# Substitutions in a minibinder against an SCP-2 sterol transfer family protein

Target, an SCP-2 sterol transfer family protein from Pseudonocardiaceae (possibly one domain of it): MKLNGSEEVYRYIGETFKSAFDDPRLGPTLEGRRLRLRFGLIDPDCVLDIDTERREVRMGDHRSSVPSAMVAMNGDNANLCCQGRLDVSEALASGDIVVEGSGYELLELVSQQDTFAHLYVDTLKREGRQDLLAC

Starting minibinder, 84 residues: MSEKEKAAAKIDRVIDKMHNELAKIAEESTLPPKELRKDLLKKYLKKQKELKAIMKKEGIEEEDAADFLLKFAKKYVRLVNKIN

Modelled complex:
């Protein structure tokens, strides 16, 4: 099963970041990193912008600021990464993920935080998309 | 077309050329998939550095440069996803 279009990326991954901003441990950590991430997905084709300092998530391209980090990957790998189920080091070595700037920092934070994965899984369950859960 | 639009069109053509070169390498290679991926990553990173230099020379604003870099990155990831 796959993420169906840019709206689901915003709704599931974007909402997880919003929940993470509200988490008493992860929120301050993200805010302190001051990251302006441009997250580019393939299949579905979309762009998700995340500003950890301002605690903002936006779908689409923004021209008002320069991102401090860029990450590109396909939607299947984004889904696995958000659940803590992607081997990020292997994905980087194989070219399945491309990172520029501070993107390494964000990927390590997301993939190594059980809290983020729990928030994402909860979001998928709330939205009725248990089919996206990795076994 | 304005000079800014001409510069942007040039960058799009550079990205297409760079991508087509990578795609040709992938198509013609006899390397096993793992070695092919390593070779492509090395060449992609070199081309990315060259693309940044070209954009600076052409006066591309940082915001627009980030968009072009993402475009090139997405094309590359899509190419690599087909290998295996």

The site lay mainly on the target's strands, where Gly40, Ile42, Val47, Met70, Ala72, Met73 and Val98 formed a nonpolar surface alongside charged Arg38, Asp45 and Glu100. The binder met it with helices 2 and 3. All structures and binding outcomes here were computed, and none was checked by experiment.

Each variant was built on the current lead, the best design up to that point, beginning with the starting sequence. Substitutions always refer to the binder.

## Val77 to His

Val77, in helix 3, sat against the target's Ile42, Ala72, Met73 and Val98. Changing it to His sharply weakened predicted binding, and the variant was dropped. The model could not place it reliably on the target. A larger, polar ring probably fitted poorly among these hydrophobic residues.

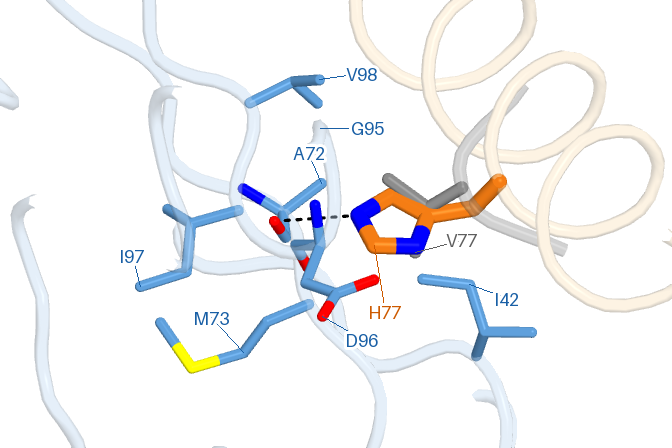
Val77 to His near target Ile42, Ala72, Met73 and Val98, with the old side chain gray, the new one orange and the target's residues blue. Only one of the repeated predictions is pictured each time, with dashes for its possible hydrogen bonds; the description keeps to bonds found in a majority of the models.

## Leu41 to Val, Asp64 to Asn and Val77 to Lys

Leu41, in helix 2, touched target Ala93, Asp64 in helix 3 paired with target Arg63, and Val77 occupied the hydrophobic patch. In this variant, predicted recognition of the target was far poorer than in the current lead. No dependable binding arrangement emerged. Burying a charge at position 77 was a plausible cause, though the substitutions were not separated.

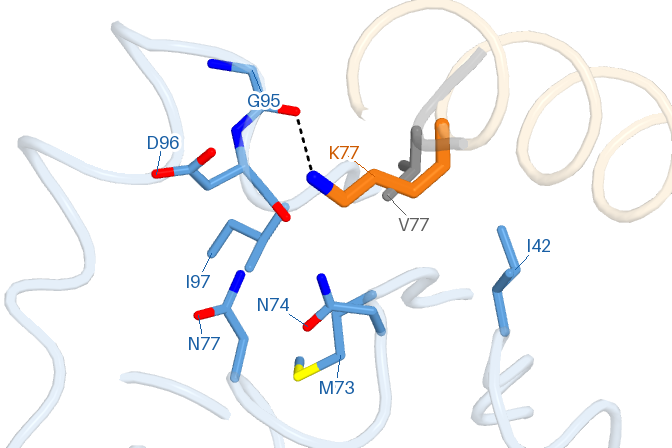
Val77 to Lys, with target Ile42, Met73, Asn74 and Gly95.

## Arg37 to Phe, Glu63 to Asp and Asp64 to Glu

Arg37, in helix 2, touched target Ser94 and formed a salt bridge with Asp96. In helix 3, Glu63 rested against target Val66 and Asp64 paired with target Arg63. The combination was predicted to be a major setback. Phe37 kept the Ser94 contact, but both salt bridges disappeared and the shorter Asp63 only grazed the target. These losses may have added up.

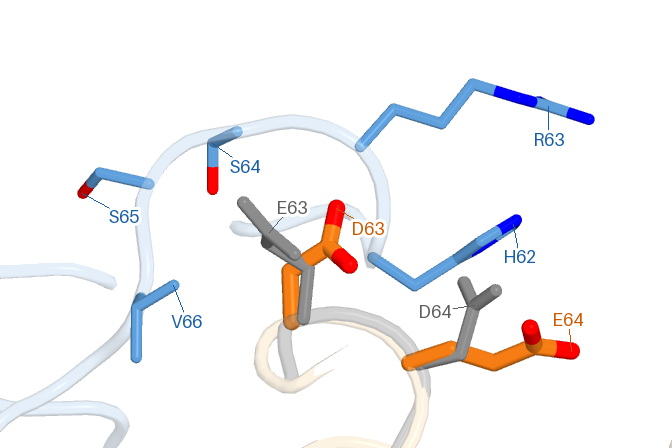
Glu63 to Asp and Asp64 to Glu, beside the target's His62 to Val66 stretch.

## Leu69 to Met

Leu69, in helix 3, leaned on target Met70. The predicted effect of Met here was to leave binding about the same, so the lead stood. Met69 only brushed target Met70 and Glu100, while binder Asn81 gained contact with target Asn74. The original Leu69 contact apparently contributed little.

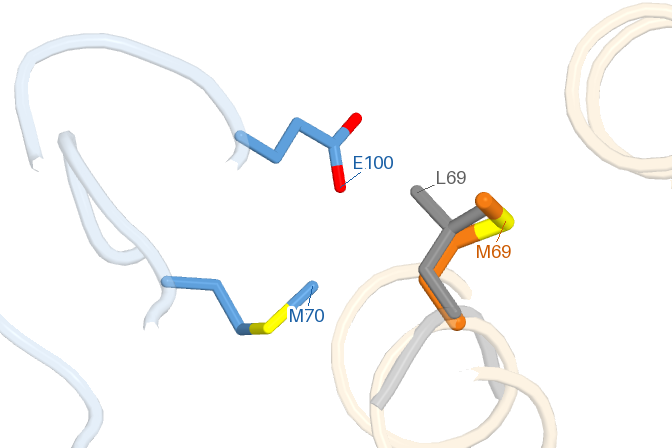
Leu69 to Met, with target Met70 and Glu100.

## Ala66 to Met

Ala66, in helix 3, touched target Pro67. For Met in its place, the computed verdict was neutral, and Ala was retained. The longer side chain reached target Met70 as well as Pro67, suggesting that there was room here but little to gain by filling it.

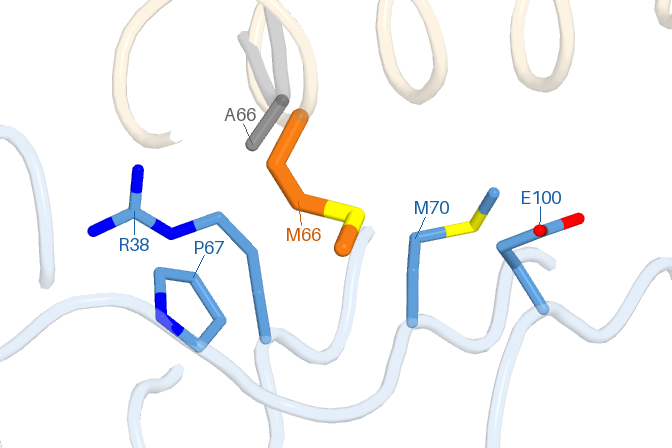
Ala66 to Met, with target Arg38, Pro67, Met70 and Glu100.

## Lys52 to Tyr

Lys52, in helix 2, formed a salt bridge with target Glu100. With Tyr there, predicted binding weakened. Tyr52 made no lasting contact with the target, probably because an uncharged ring could not replace a flexible, positive side chain reaching for a carboxylate.

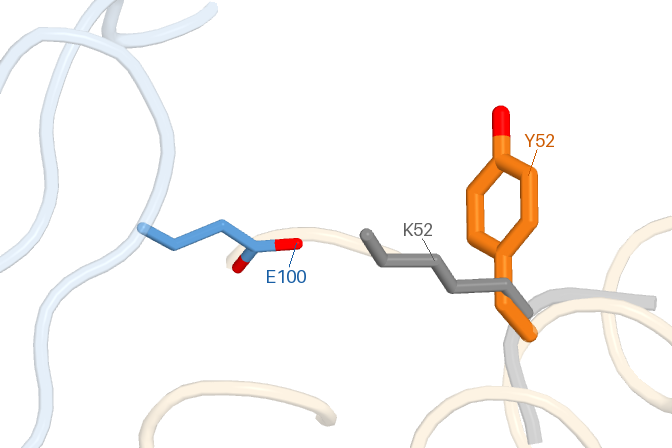
Lys52 to Tyr, with target Glu100.

## Lys74 to Glu

Lys74, in helix 3, touched target Ile42, hydrogen-bonded to the target's Leu41 backbone and paired with its Asp45. What the charge reversal did to modelled binding was weaken it. Glu74 kept only the Ile42 contact, as expected of an acid that could neither donate that hydrogen bond nor pair with Asp45. Binder Arg78 took over the salt bridge, apparently without making up the loss.

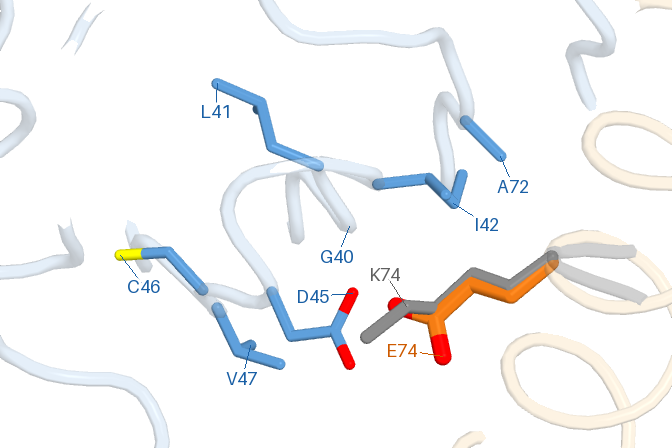
Lys74 to Glu, with target Leu41, Ile42 and Asp45.

## Ala73 to Val

Ala73, in helix 3, lay against target Val98. In the Val variant, predicted recognition was poorer than in the current lead. Val73 added contacts with target Met70 and Ala72, but binder Tyr44 lost target Val98 and binder Leu70 lost target Gly40. Branching close to the backbone may have pushed these neighbors out of position.

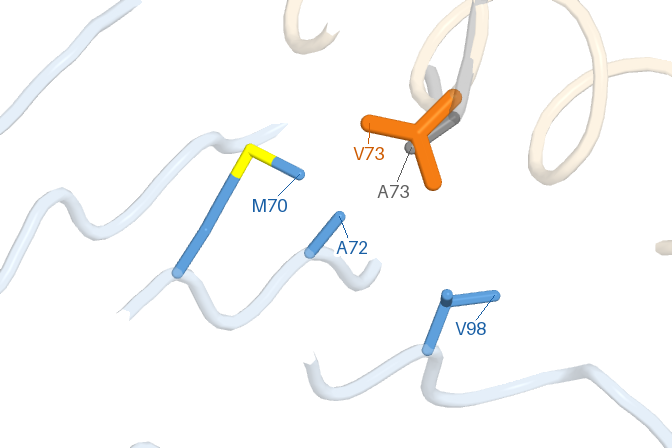
Ala73 to Val, with target Met70, Ala72 and Val98.

## Tyr44 to Met, Leu70 to Ala and Val80 to Ser

Tyr44, in helix 2, touched target Val98. In helix 3, Leu70 nestled against target Arg38, Gly40, Val47 and Met70, and Val80 met target Gly95. Together these substitutions were predicted to be a severe setback. The model found no convincing complex. Each trimmed a packing side chain, so lost nonpolar surface was a reasonable explanation, with the individual shares unknown.

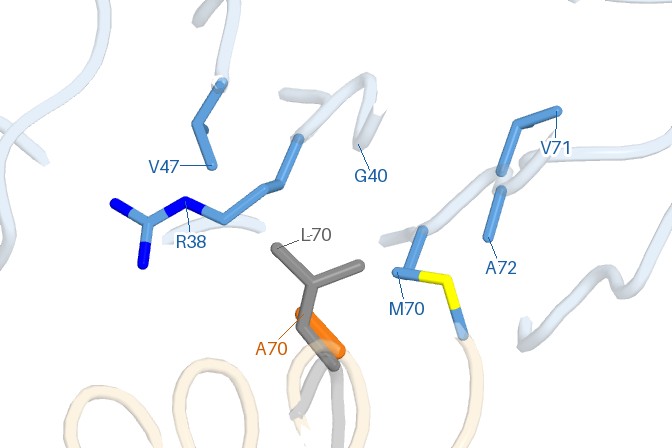
Leu70 to Ala, with target Arg38, Gly40, Val47 and Met70.

## Asp67 to Trp

Asp67, in helix 3, formed a salt bridge with target Arg38. The effect of Trp here was stronger predicted binding, and this variant became the current lead. The indole lay against target Arg38, Val47 and the loop of Gly60, Asp61 and His62. Its broad surface apparently outweighed the lost salt bridge, along with the loss of binder Asp64's pairing with target Arg63 and binder Glu62's packing against target Val66.

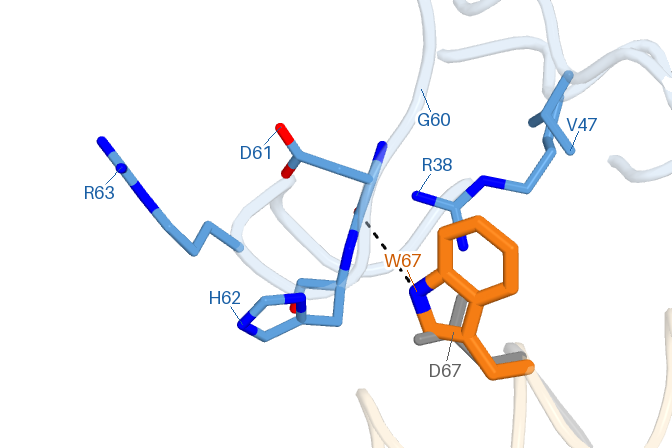
Asp67 to Trp, with target Arg38, Val47, Gly60, Asp61 and His62.

## Tyr44 to Glu, Leu70 to Asn and Lys74 to Ala

In the new lead, Tyr44 touched target Val98, and Leu70 touched target Arg38, Gly40 and Val47. Lys74 lay along target Gly40 and Ile42, bonding to Asp45 and the Leu41 backbone. The computed verdict on replacing them was strongly unfavorable. The binder's placement became uncertain, plausibly because polar groups now faced nonpolar surface and the lysine's bonds were gone.

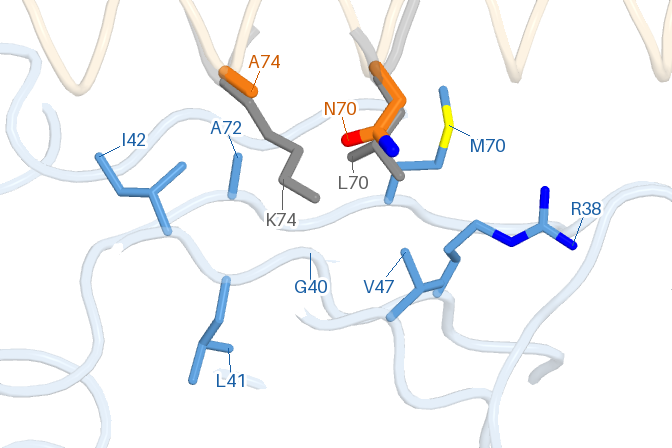
Leu70 to Asn and Lys74 to Ala, laid onto the earlier design's pose, with target Arg38, Gly40, Ile42 and Val47.

## Glu63 to Arg, Leu69 to Arg and Leu70 to Tyr

Glu63 touched target Val66, Leu69 grazed target Met70 and Glu100, and Leu70 sat against target Arg38, Gly40 and Val47. With these substitutions, predicted binding weakened. Binder Arg63 hydrogen-bonded to the backbone of target Arg63 but brought like charges together. Arg69 made little contact, and Tyr70 traded target Arg38 for Met70.

Elsewhere, binder Tyr44 and Arg78 gained bonds to target Glu100 and Asp45 respectively, while binder Lys74 lost its backbone hydrogen bond and Val80 left target Gly95. Repulsion and the bulkier ring could both have contributed.

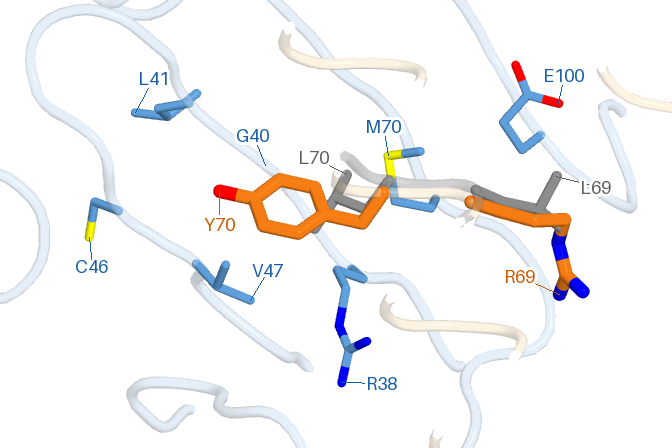
Leu70 to Tyr and Leu69 to Arg, with target Arg38, Gly40, Val47, Met70 and Glu100.

## Ala53 to Lys

Ala53, in helix 2, had no persistent contact with the target. Changing it to Lys left predicted binding essentially as it was, and the change was not kept. Lys53 found no partner either, consistent with a position outside the interface.

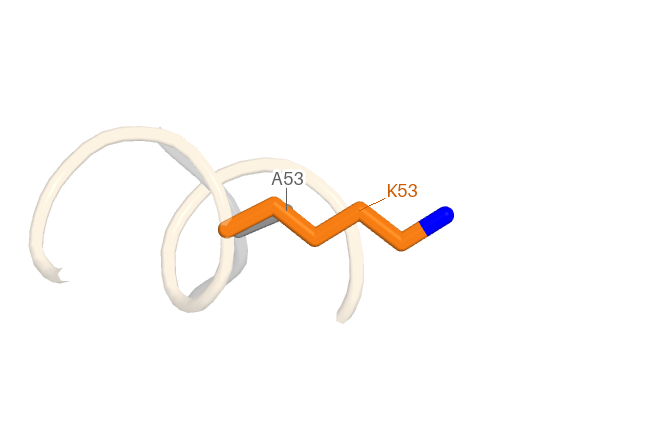
Ala53 to Lys, with no target residue close enough to be drawn.

## Leu70 to His

Leu70 rested against target Arg38, Gly40 and Val47. In the His variant, modelled recognition was poorer than in the current lead. His70 kept Arg38 and Val47 but lost Gly40. Glycine leaves a shallow space, which an aliphatic side chain probably filled better than a flat, polar ring.

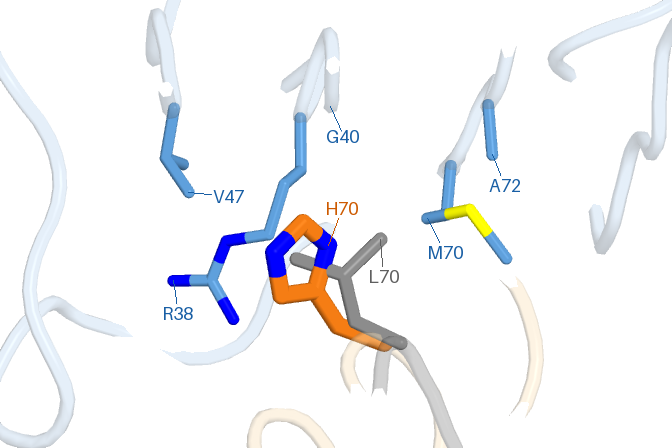
Leu70 to His, with target Arg38, Gly40 and Val47.

## Trp67 to Thr, Ala73 to Trp and Val77 to Asn

Trp67 covered target Arg38, Val47 and the Gly60 loop, Ala73 lightly touched target Ala72 and Val98, and Val77 filled the neighboring hydrophobic patch. This set was predicted to be a large setback. No trustworthy complex was obtained. Losing the indole at 67, crowding 73 and making 77 polar could each have hurt.

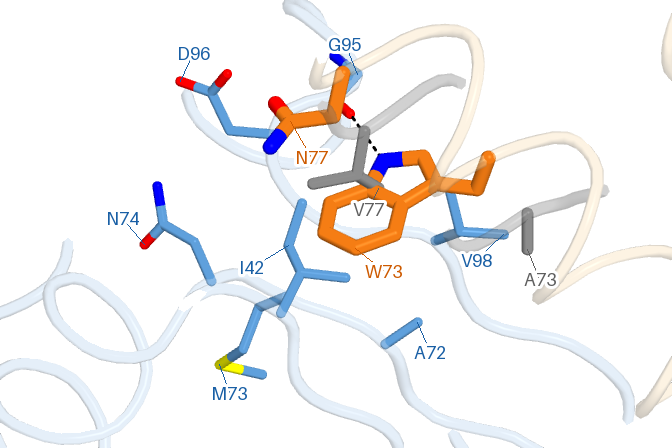
Ala73 to Trp and Val77 to Asn, with target Ile42, Ala72, Met73 and Val98.

## Glu62 to Met, Ala73 to Val and Val80 to Tyr

Glu62, in helix 3, skimmed target Val66, Ala73 skimmed target Ala72 and Val98, and Val80 touched target Gly95. The effect of changing them together was much weaker predicted binding. The model did not settle on a binding position. Val73 had already been unfavorable alone, and Tyr80 may have been too bulky, but no single cause could be assigned.

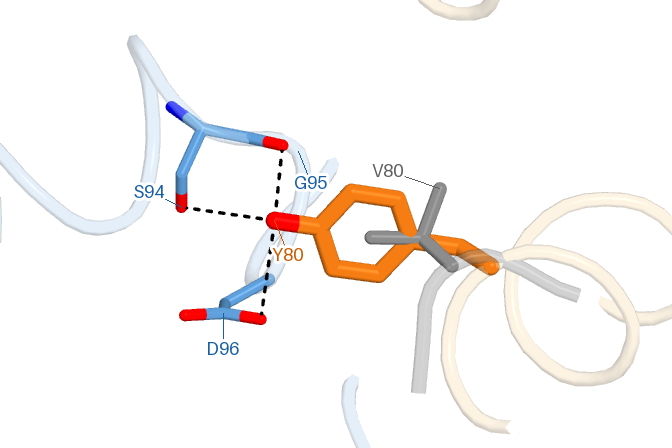
Val80 to Tyr, with target Ser94, Gly95 and Asp96.

## Ala66 to Gly, Trp67 to Ala and Asn81 to Pro

Ala66 lightly touched target Arg38, Pro67 and Met70, Trp67 spanned target Arg38, Val47 and the Gly60 loop, and Asn81 hydrogen-bonded to target Asn74. The computed verdict was unfavorable. Gly66 and Ala67 scarcely reached the target, Pro81 lost contact, and binder Lys74 shifted its backbone hydrogen bond from target Leu41 to Cys46. Removing the indole probably mattered, though Gly and Pro also tend to destabilize helices.

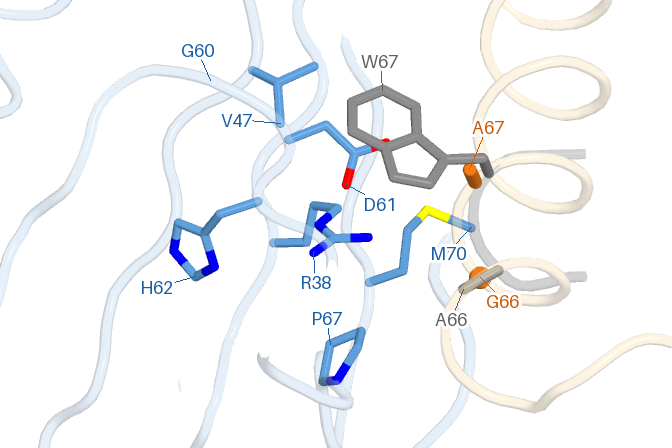
Trp67 to Ala and Ala66 to Gly, with target Arg38, Val47, His62 and Pro67.

## Leu69 to Ser, Ala73 to Lys and Tyr76 to Val

Leu69 grazed target Met70 and Glu100, Ala73 grazed target Ala72 and Val98, and Tyr76, also in helix 3, lay against target Val98. With these substitutions, predicted binding improved, and all were carried into the new lead.

Lys73 ran along target Val98 and formed a salt bridge with Glu100. Ser69 remained marginal, and Val76 had no stable contact. Binder Leu41 gained target Gly95, and binder Lys74 bonded to the target's Cys46 backbone. Unlike valine, lysine is unbranched and long enough to reach the acid, and its smaller neighbors may have made room. Its own contribution was not isolated.

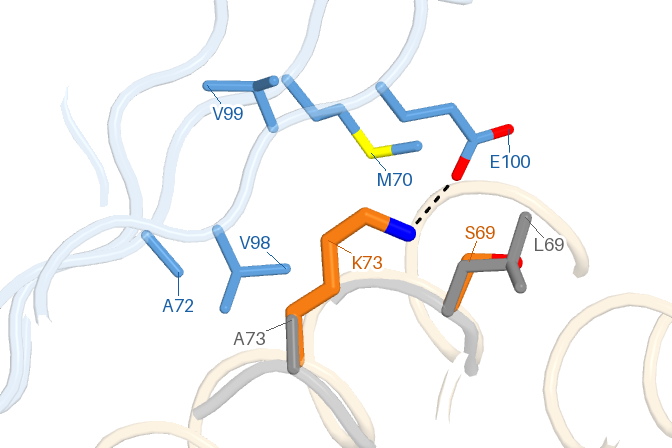
Ala73 to Lys and Leu69 to Ser, with target Met70, Val98 and Glu100.

## Glu62 to Val

Glu62 made only glancing contact with target Val66. Changing it to Val greatly weakened predicted binding, so Glu stayed. The model could no longer position the binder with confidence. So slight a contact did not explain the result; an effect on the binder's own helix was one possibility.

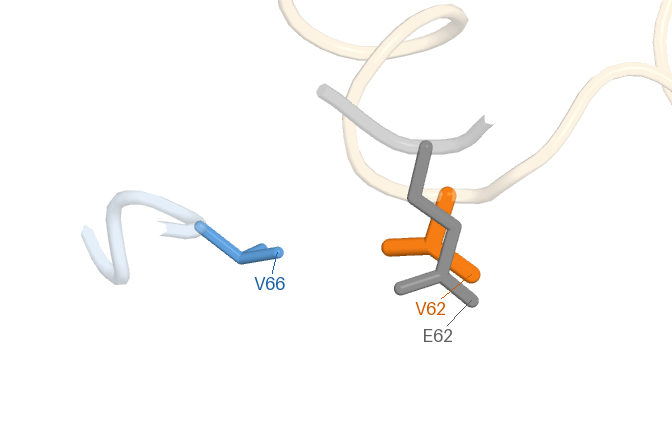
Glu62 to Val, with target Val66.

## The resulting design

The best design combined Asp67 to Trp, Leu69 to Ser, Ala73 to Lys and Tyr76 to Val. It was predicted to bind far better than the start, with a confidently modelled interface.

Final sequence: MSEKEKAAAKIDRVIDKMHNELAKIAEESTLPPKELRKDLLKKYLKKQKELKAIMKKEGIEEEDAAWFSLKFKKKVVRLVNKIN

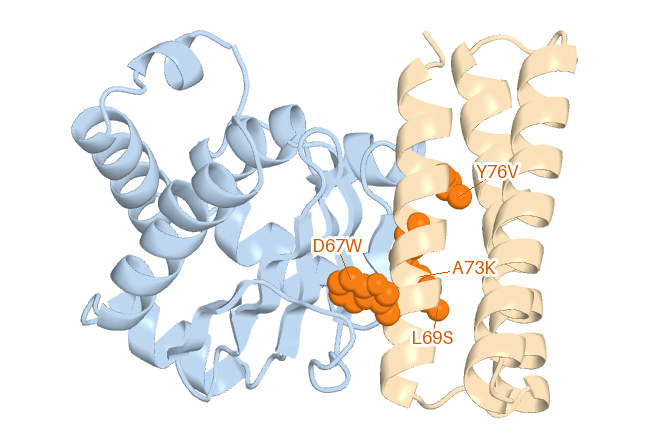
The whole final complex, with the target pale blue, the binder pale orange and the side chains that differ from the start as orange spheres.

## What the predictions favored at this site

Helix 3 carried most of the interface. The predictions favored a broad aromatic at binder position 67, against target Arg38, Val47 and the Gly60 loop. They also favored Leu at 70 over target Gly40, and a compact hydrophobic Val at 77 against target Ile42, Ala72, Met73 and Val98.

Around this core, long positive side chains suited the target's acids: binder Lys74 for Asp45 and the nearby backbone, and Lys52 for Glu100. Lys73 also reached Glu100, though it was supported only in combination with Ser69 and Val76. Binder positions 53, 66 and 69 tolerated the single substitutions tried.

The predictions argued against polar residues at binder positions 70 and 77, an acid at 74, loss of the charge at 52, and Val at 73 or 62. Extra contacts did not guarantee better predicted binding, particularly when they displaced existing ones, and a residue with little target contact was not always safe to change.